Client: The target is RNA pyrophosphohydrolase: MIDADGFRANVGIILANTQGQVLWAKRIGHNAWQFPQGGIDRGETPMDAMYRELWEEVGLHPRHVDLLAVTQDWLRYRLPKRYVRHGQYPLCIGQKQKWFLLRLDEPNTQHIRFDEGKAEFDNWQWVSYWYPLGQVIHFKRGVYRRALQELVPELPLQQGLIIPEQNNHLLQF

The starting binder is: MKIEYKNLNILMALLYKYLENKDIDDEKVDEVFKKFFEKYPKPTEMTEEQLEELEELLKEQGIDFEEFKKTFIER

Predicted structure:
Amino acid sequence: MIDADGFRANVGIILANTQGQVLWAKRIGHNAWQFPQGGIDRGETPMDAMYRELWEEVGLHPRHVDLLAVTQDWLRYRLPKRYVRHGQYPLCIGQKQKWFLLRLDEPNTQHIRFDEGKAEFDNWQWVSYWYPLGQVIHFKRGVYRRALQELVPELPLQQGLIIPEQNNHLLQF
Amino acid sequence: MKIEYKNLNILMALLYKYLENKDIDDEKVDEVFKKFFEKYPKPTEMTEEQLEELEELLKEQGIDFEEFKKTFIER
Repeated sequence: MIDADGFRANVGIILANTQGQVLWAKRIGHNAWQFPQGGIDRGETPMDAMYRELWEEVGLHPRHVDLLAVTQDWLRYRLPKRYVRHGQYPLCIGQKQKWFLLRLDEPNTQHIRFDEGKAEFDNWQWVSYWYPLGQVIHFKRGVYRRALQELVPELPLQQGLIIPEQNNHLLQF
Repeated sequence: MKIEYKNLNILMALLYKYLENKDIDDEKVDEVFKKFFEKYPKPTEMTEEQLEELEELLKEQGIDFEEFKKTFIER
């Protein structure tokens, strides 16, 4: 649904493995990579939409993941003018997104698939948590930056690696 | 210098917040992160070689790294 300000409600998924890398996926037919994302349908909560998109785009069931965190406020980006579809009302000028940080344990990696139902991606890889920030299309970069910054305190740590308490609070300047 | 106790993702988050508090332009910081992770797309821990590369990338943007290193990275 598009709100009164012209923003379409949407969810994004940052799927982390136990090493702290994140899933980075290639759009079918494009040399463009992104996090999984999708619109919130009528009657869905943001969480409902997130689990539906996880299944549709990544082939993962809720039981395959742990929900670690969600961003508190809507994060907004505007579409470039050439992507705005005139003649539709209300006019969509951008997206507003809630971002979800999920953890996937190693055995459940085998369940990742893109070939069922709604195919959105044709390839994927694990990348460092911050790698997507420099690779995403420019008009999404601000939203990616804010989502990655807000969610990183909840990212799983490697076995035996502990962040000292005094350093953790510095992430919340 | 040993950095096995420092998670790369957290260290980079601390660096980003530090530079934001110094009013460093977001585009400069994003460029450093972009270049760093283009060279090292997959690691989760910071090595000494990677730390040296990060310092060089920051210097290319006119950003001094010494105070951050003294505060958060022991050598």

Consultant: All structures here are models, so every effect on binding is predicted rather than measured.

Client: What happens with N7Y, N9Y, N21I and P41Q together? Binder Asn7 touches target Leu161, and Asn21 has no steady partner. Asn9 hydrogen-bonds to the target's Gly20 and Trp130, while Pro41 pairs its backbone with target Ser128.

Consultant: Computed binding drops sharply. The variant has no reliable placement, so its contacts can't be read. Disturbing two hydrogen-bonding sites at once may be responsible, but no single swap can be blamed.

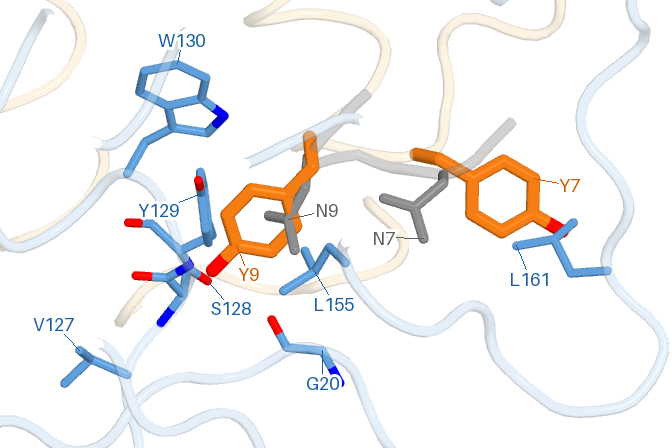
N9Y and N7Y, overlaid on the parent's pose near target Gly20, Trp130 and Leu161, with old side chains gray, new ones orange and target residues blue. The close-ups each come from a single predicted structure, whose polar contacts are dashed; the text goes by what most predictions agree on, which may be fewer bonds.

Client: And K42E? Binder Lys42 sits in a loop, hydrogen-bonding to target Gln21 and the backbone of Trp126.

Consultant: It ranks far worse. Glu42 keeps the backbone bond to Gln21 but loses Trp126, and binder Thr44 leaves target Gln19. A negative charge probably suits this polar patch poorly, since a carboxylate cannot donate a hydrogen bond to a backbone carbonyl.

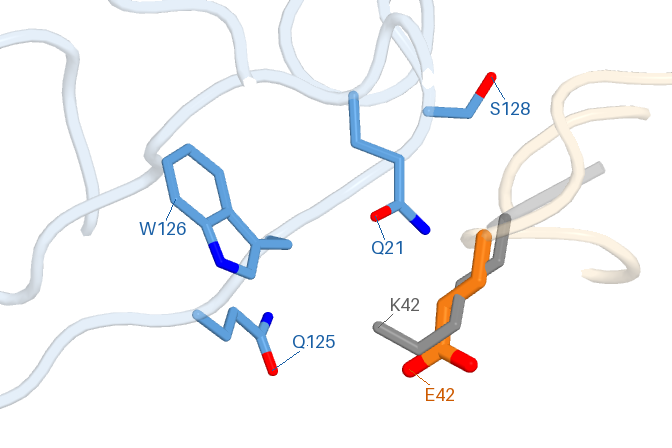
K42E beside target Gln21, Gln125 and Trp126.

Client: What about D30E? Asp30, in the binder's second helix, forms a salt bridge with target Arg145.

Consultant: The modelled interaction gets stronger, and this variant becomes the parent sequence. Glu30 keeps the bridge and also lies against target Arg141, although binder Tyr16 loses its hydrogen bond to Arg145. The extra methylene likely helps the acid reach across this positively charged patch.

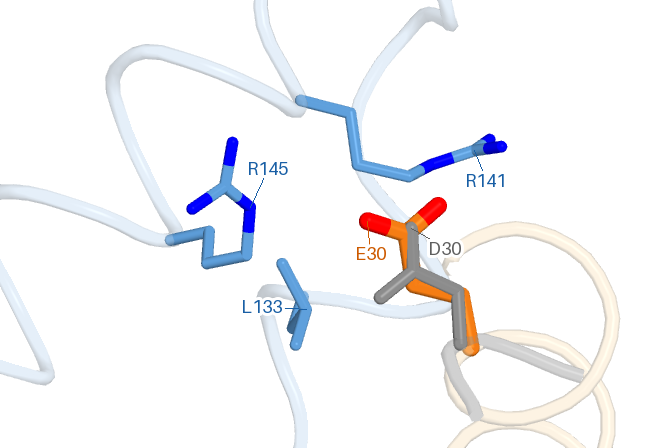
D30E with target Arg141 and Arg145.

Client: How does A13E fare? Ala13, in the binder's first helix, rests against target Trp130.

Consultant: The calculation disfavors it. Glu13 still touches Trp130 and adds target Gln149 and Val152, yet gains no salt bridge. The likely cost is placing a larger, charged group against a mostly nonpolar surface.

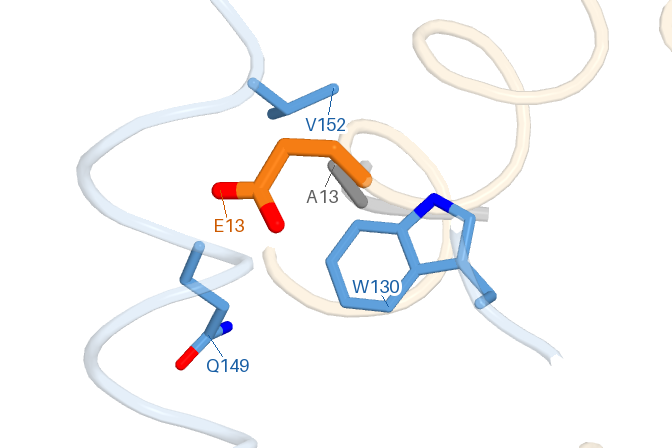
A13E among target Trp130, Gln149 and Val152.

Client: Consider I3V, E4D, L8W and E30L. Of these binder residues, only Glu30 has steady contacts, with target Arg141 and Arg145.

Consultant: Computed binding goes down steeply. Leu30 trades both arginines for target Leu133, Asp4 grazes target Ile162, and Val3 and Trp8 find no partner. The missing salt bridge is a plausible cause, though the binder's loop at positions 42 to 44 also loses contacts.

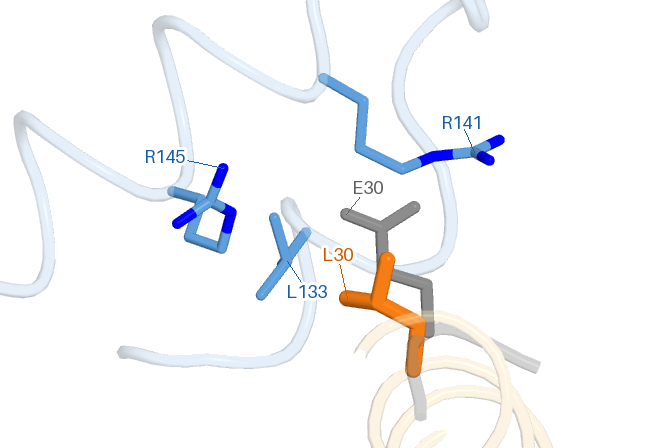
E30L near target Leu133, Arg141 and Arg145.

Client: What of N7Q, T44P, Q50A and D64S? Binder Asn7 touches target Leu161, and Thr44 lies against target Gln19, Gly20 and Gln21. The other two have no steady partners.

Consultant: This variant ranks much worse. Gln7 gains a hydrogen bond to the backbone of target Gly160, but Pro44 loses all of the threonine's contacts. Binder Asn9 also lets go of Gly20, and Phe33 of target Trp130. Proline may distort the loop, though its effect can't be separated from the rest.

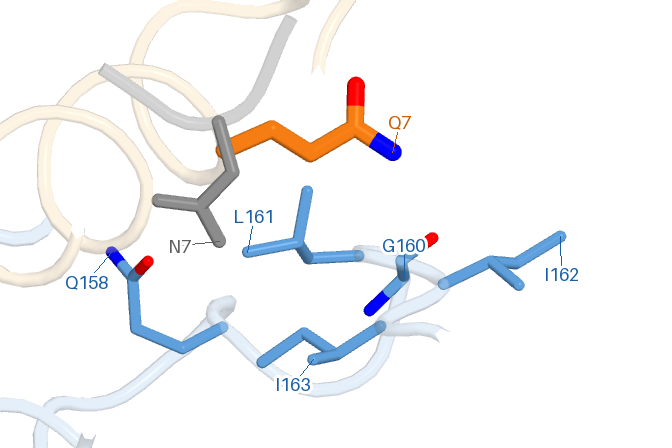
N7Q beside target Gly160 and Leu161.

Client: And K6R, N9T, K34R and Y40T? Binder Asn9 contacts target Gly20, Tyr129 and Trp130. Lys34 meets target Gly134, Tyr40 just brushes Ser128, and Lys6 has no steady contact.

Consultant: They are predicted to impair binding. Arg34 keeps Gly134, while Arg6 and Thr40 have no lasting partners. Thr9 retains Tyr129 and Trp130 but loses the hydrogen bond to Gly20, perhaps because its shorter side chain cannot reach. That loss may explain part of the decline.

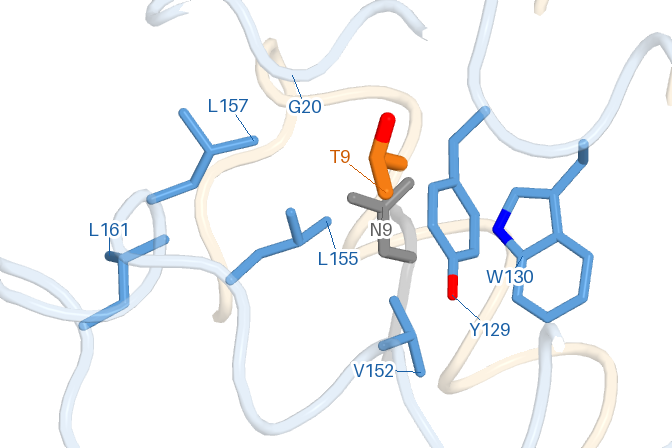
N9T with target Gly20, Tyr129 and Trp130.

Client: What do I10L and Y16L do? In the binder's first helix, Ile10 touches target Val152 and Leu161, and Tyr16 leans on Arg145.

Consultant: The calculation favors the pair, so both enter the parent sequence. The pose shifts: Leu10 now meets target Leu171, and Leu16 fits against Trp130, Arg145 and Gln149. Binder Glu20 gains packing with Arg145, and Phe33 with target Leu133. The smaller leucine at 16 may let the helices settle more snugly, but the swaps share the credit.

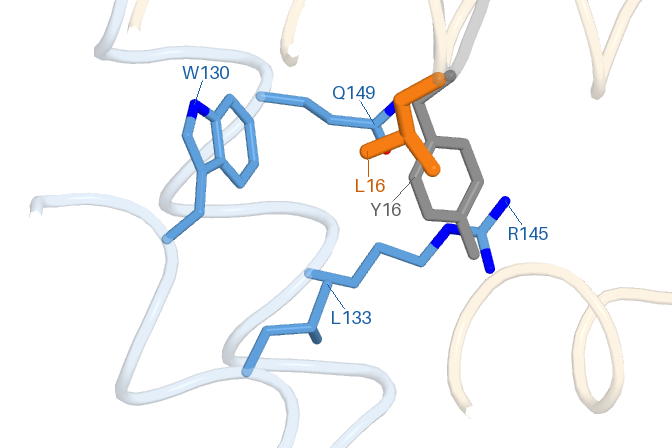
Y16L among target Trp130, Arg145 and Gln149.

Client: What about K42Y? In this parent, binder Lys42 makes only its backbone hydrogen bond to target Gln21.

Consultant: Computed binding is essentially unchanged, and lysine stays. Tyr42 keeps that bond, adds one to target Gln125 and rests on Val127, while binder Leu14 loses target Leu170. Given the glutamate result, this position seems to need no positive charge but to tolerate a negative one poorly.

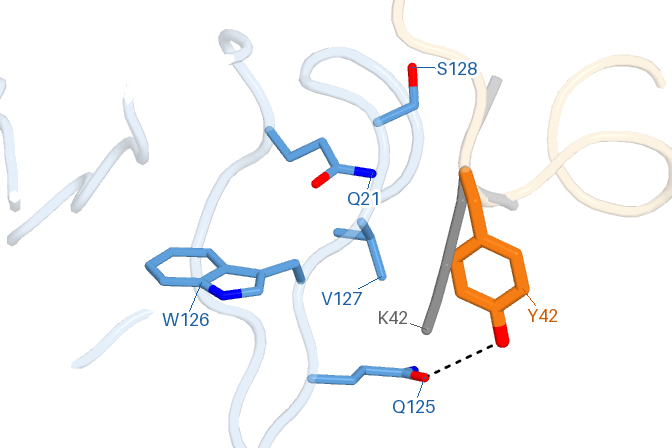
K42Y beside target Gln21, Gln125 and Val127.

Client: And I3V alone? Ile3, near the binder's N-terminus, only grazes target Asn167 and Leu170.

Consultant: It ranks about level with the parent sequence and isn't kept. Val3 has no steady contact, and binder Asn9 and Leu14 lose target Leu155 and Leu171, respectively. Such a peripheral residue probably contributes little either way.

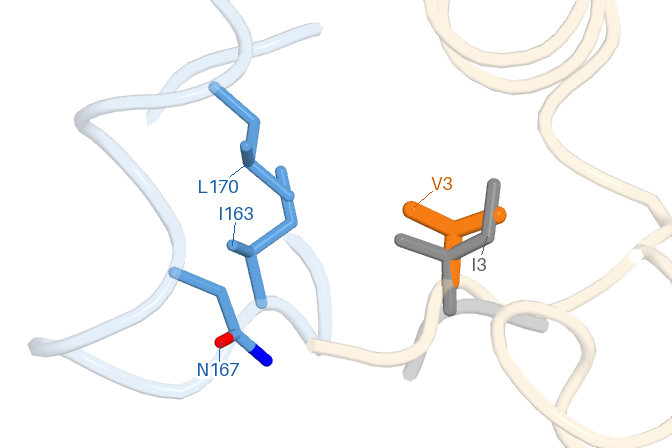
I3V near target Asn167 and Leu170.

Client: Suppose I3V comes with K17S. Binder Lys17 touches Phe173, the target's last residue.

Consultant: The modelled interaction holds steady, so the parent stands. Ser17 still touches Phe173, and Val3 meets target Leu161. Binder Glu30 gains a salt bridge to target Arg141, while Leu10 and Leu14 lose target Leu171. These changes may offset one another.

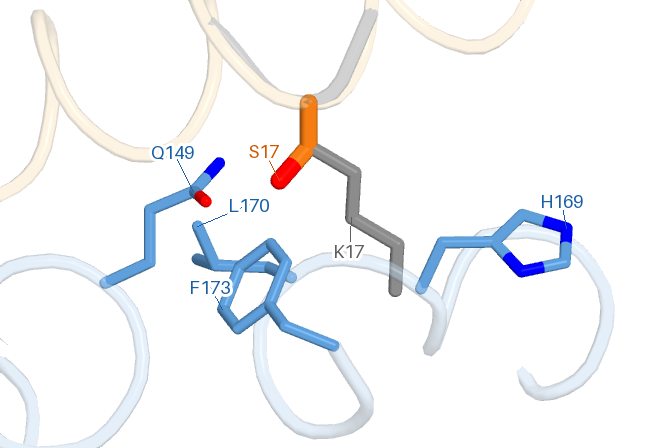
K17S near target Leu170 and Phe173, with the old binder overlaid on the new pose.

Client: How about L10H, L16Y, E20K and E30Q? Binder Leu10 touches target Leu171, and Leu16 meets Trp130, Arg145 and Gln149. Glu20 forms salt bridges with target Arg145 and Arg146, and Glu30 with Arg145.

Consultant: The calculation strongly disfavors this variant. The pose moves, with His10 hydrogen-bonding to the backbone of target Val152, and Tyr16 bonding to Arg145 but leaving Trp130. Lys20 has no steady partner, and Gln30 touches target Leu133 and Arg141 without a bridge. Removing two acids from an arginine-rich surface is the likeliest explanation, though it isn't isolated.

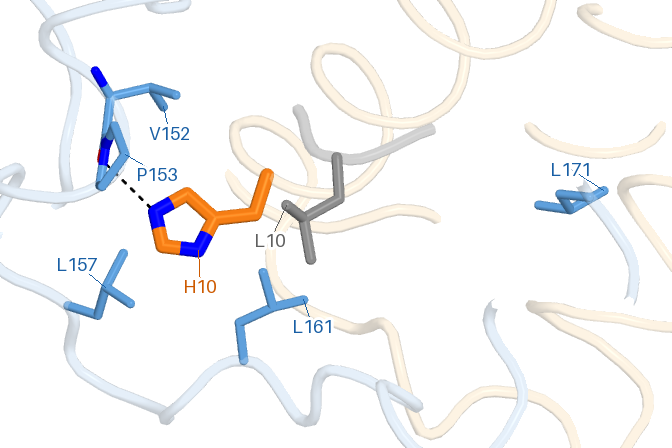
L10H beside target Val152, Leu157 and Leu161.

Client: And N9Q, L16Y, F33D and K42R? Binder Asn9 bonds to target Gly20 and Trp130, and Lys42 to Gln21. Leu16 and Phe33 both cover Trp130, with Phe33 also touching target Leu133.

Consultant: The modelled interaction gets much weaker. Gln9 loses Gly20, Tyr16 leaves target Arg145 and Gln149, and binder Glu20 loses those two as well. Asp33 gives up its nonpolar contacts for a hydrogen bond to target Gly134. Arg42 adds bonds to target Gln125 and Trp126, but these apparently cannot make up for the losses.

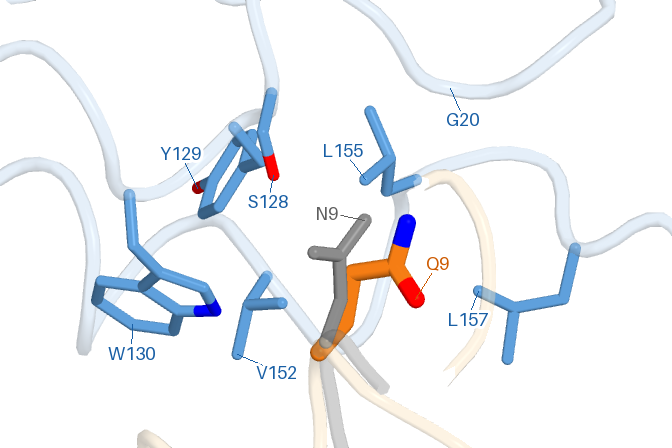
N9Q with target Gly20, Tyr129 and Trp130.

Client: What does K17S do by itself, where binder Lys17 meets target Phe173?

Consultant: It makes no clear difference to computed binding and isn't carried forward. Ser17 keeps Phe173, which binder Asn21 now touches too, while Leu10 and Leu14 again lose target Leu171. Neither the lysine's length nor its charge appears important here.

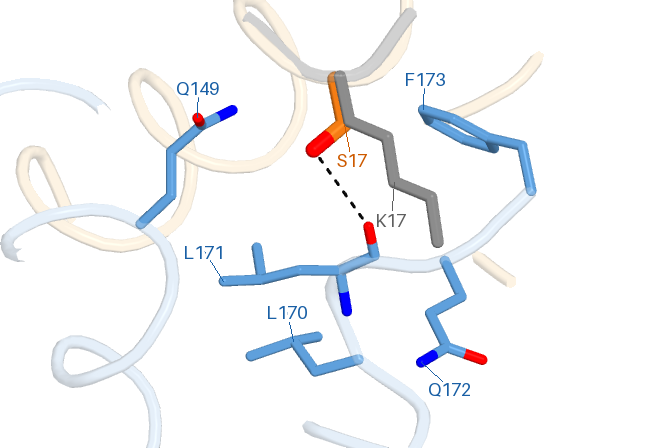
K17S beside target Leu171 and Phe173.

Client: What about L14F with F33R? Binder Leu14 lies against target Leu170 and Leu171, and Phe33 against Trp130 and Leu133.

Consultant: The pair is predicted to impair binding severely. Phe14 touches target Ile163 and Leu171. Arg33 keeps Leu133 but loses Trp130 and brings a positive charge close to target Arg145, from which binder Leu16 withdraws. Repulsion and lost aromatic packing are plausible causes, although Phe14 may contribute.

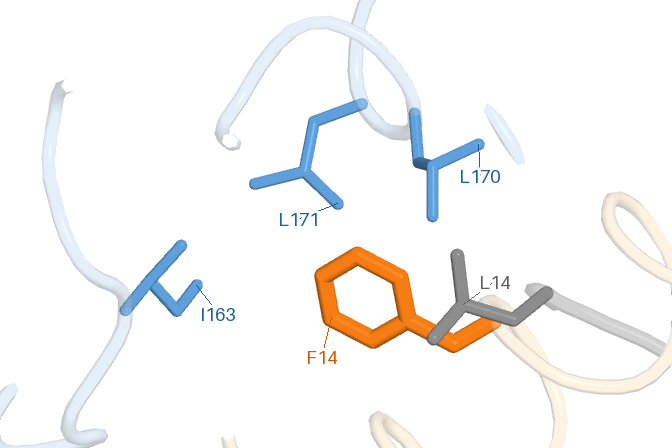
L14F among target Ile163, Leu170 and Leu171.

Client: And E4D, A13G, D26V and P43A? Binder Glu4 has no steady partner, and Ala13 touches target Trp130 and Val152. Asp26 forms a salt bridge with target Arg145, and Pro43 rests on Ser128, bonding to it through the backbone.

Consultant: Computed binding goes up, and all four swaps are kept. Asp4 brushes target Leu161, Gly13 only skims its old partners, Val26 packs against Arg145, and Ala43 keeps the backbone bond. Binder Glu38 and Lys42 gain hydrogen bonds to target Gln135 and Trp126, respectively. The gain comes despite a lost salt bridge, and the contacts don't reveal which swap produces it.

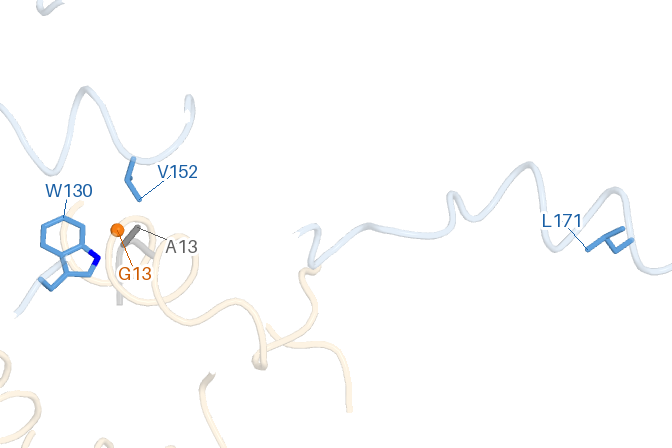
A13G beside target Trp130 and Val152.

Client: Which design comes out best overall?

Consultant: That last variant, which carries E4D, I10L, A13G, Y16L, D26V, D30E and P43A. It ranks far better than the start, and its interface is modelled with confidence.

Its sequence is: MKIDYKNLNLLMGLLLKYLENKDIDVEKVEEVFKKFFEKYPKATEMTEEQLEELEELLKEQGIDFEEFKKTFIER

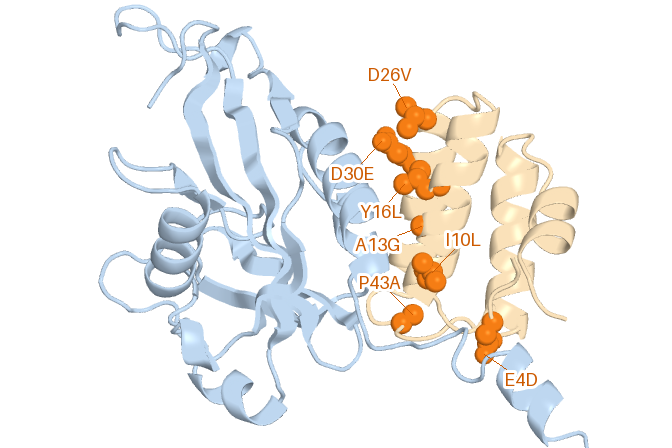
The whole final complex, with the target pale blue, the binder pale orange and side chains that differ from the start as orange spheres.

Client: So what does this target want from a binder?

Consultant: The predictions favor a nonpolar cover for target Trp130, supplied by binder Met12, Leu16, Phe33 and Phe37, with a small residue at 13. Beside it, target Arg141 and Arg145 suit an acid with glutamate's reach at binder position 30, while valine can serve at 26.

They also favor keeping the hydrogen bonds from binder Asn9 to target Gly20 and Trp130, and from the binder's loop at 41 to 44 to target Gln21, Trp126 and Ser128. Binder Glu20 and Glu38 add bonds to target Gln149 and Gln135, whereas binder positions 3 and 17 appear tolerant.

The clearest things to avoid are glutamates at binder positions 13 and 42, each disfavored alone. Replacing Asn9, putting a charge at 33, removing the acid at 30 and placing proline at 44 also look risky, though that evidence comes only from combined swaps.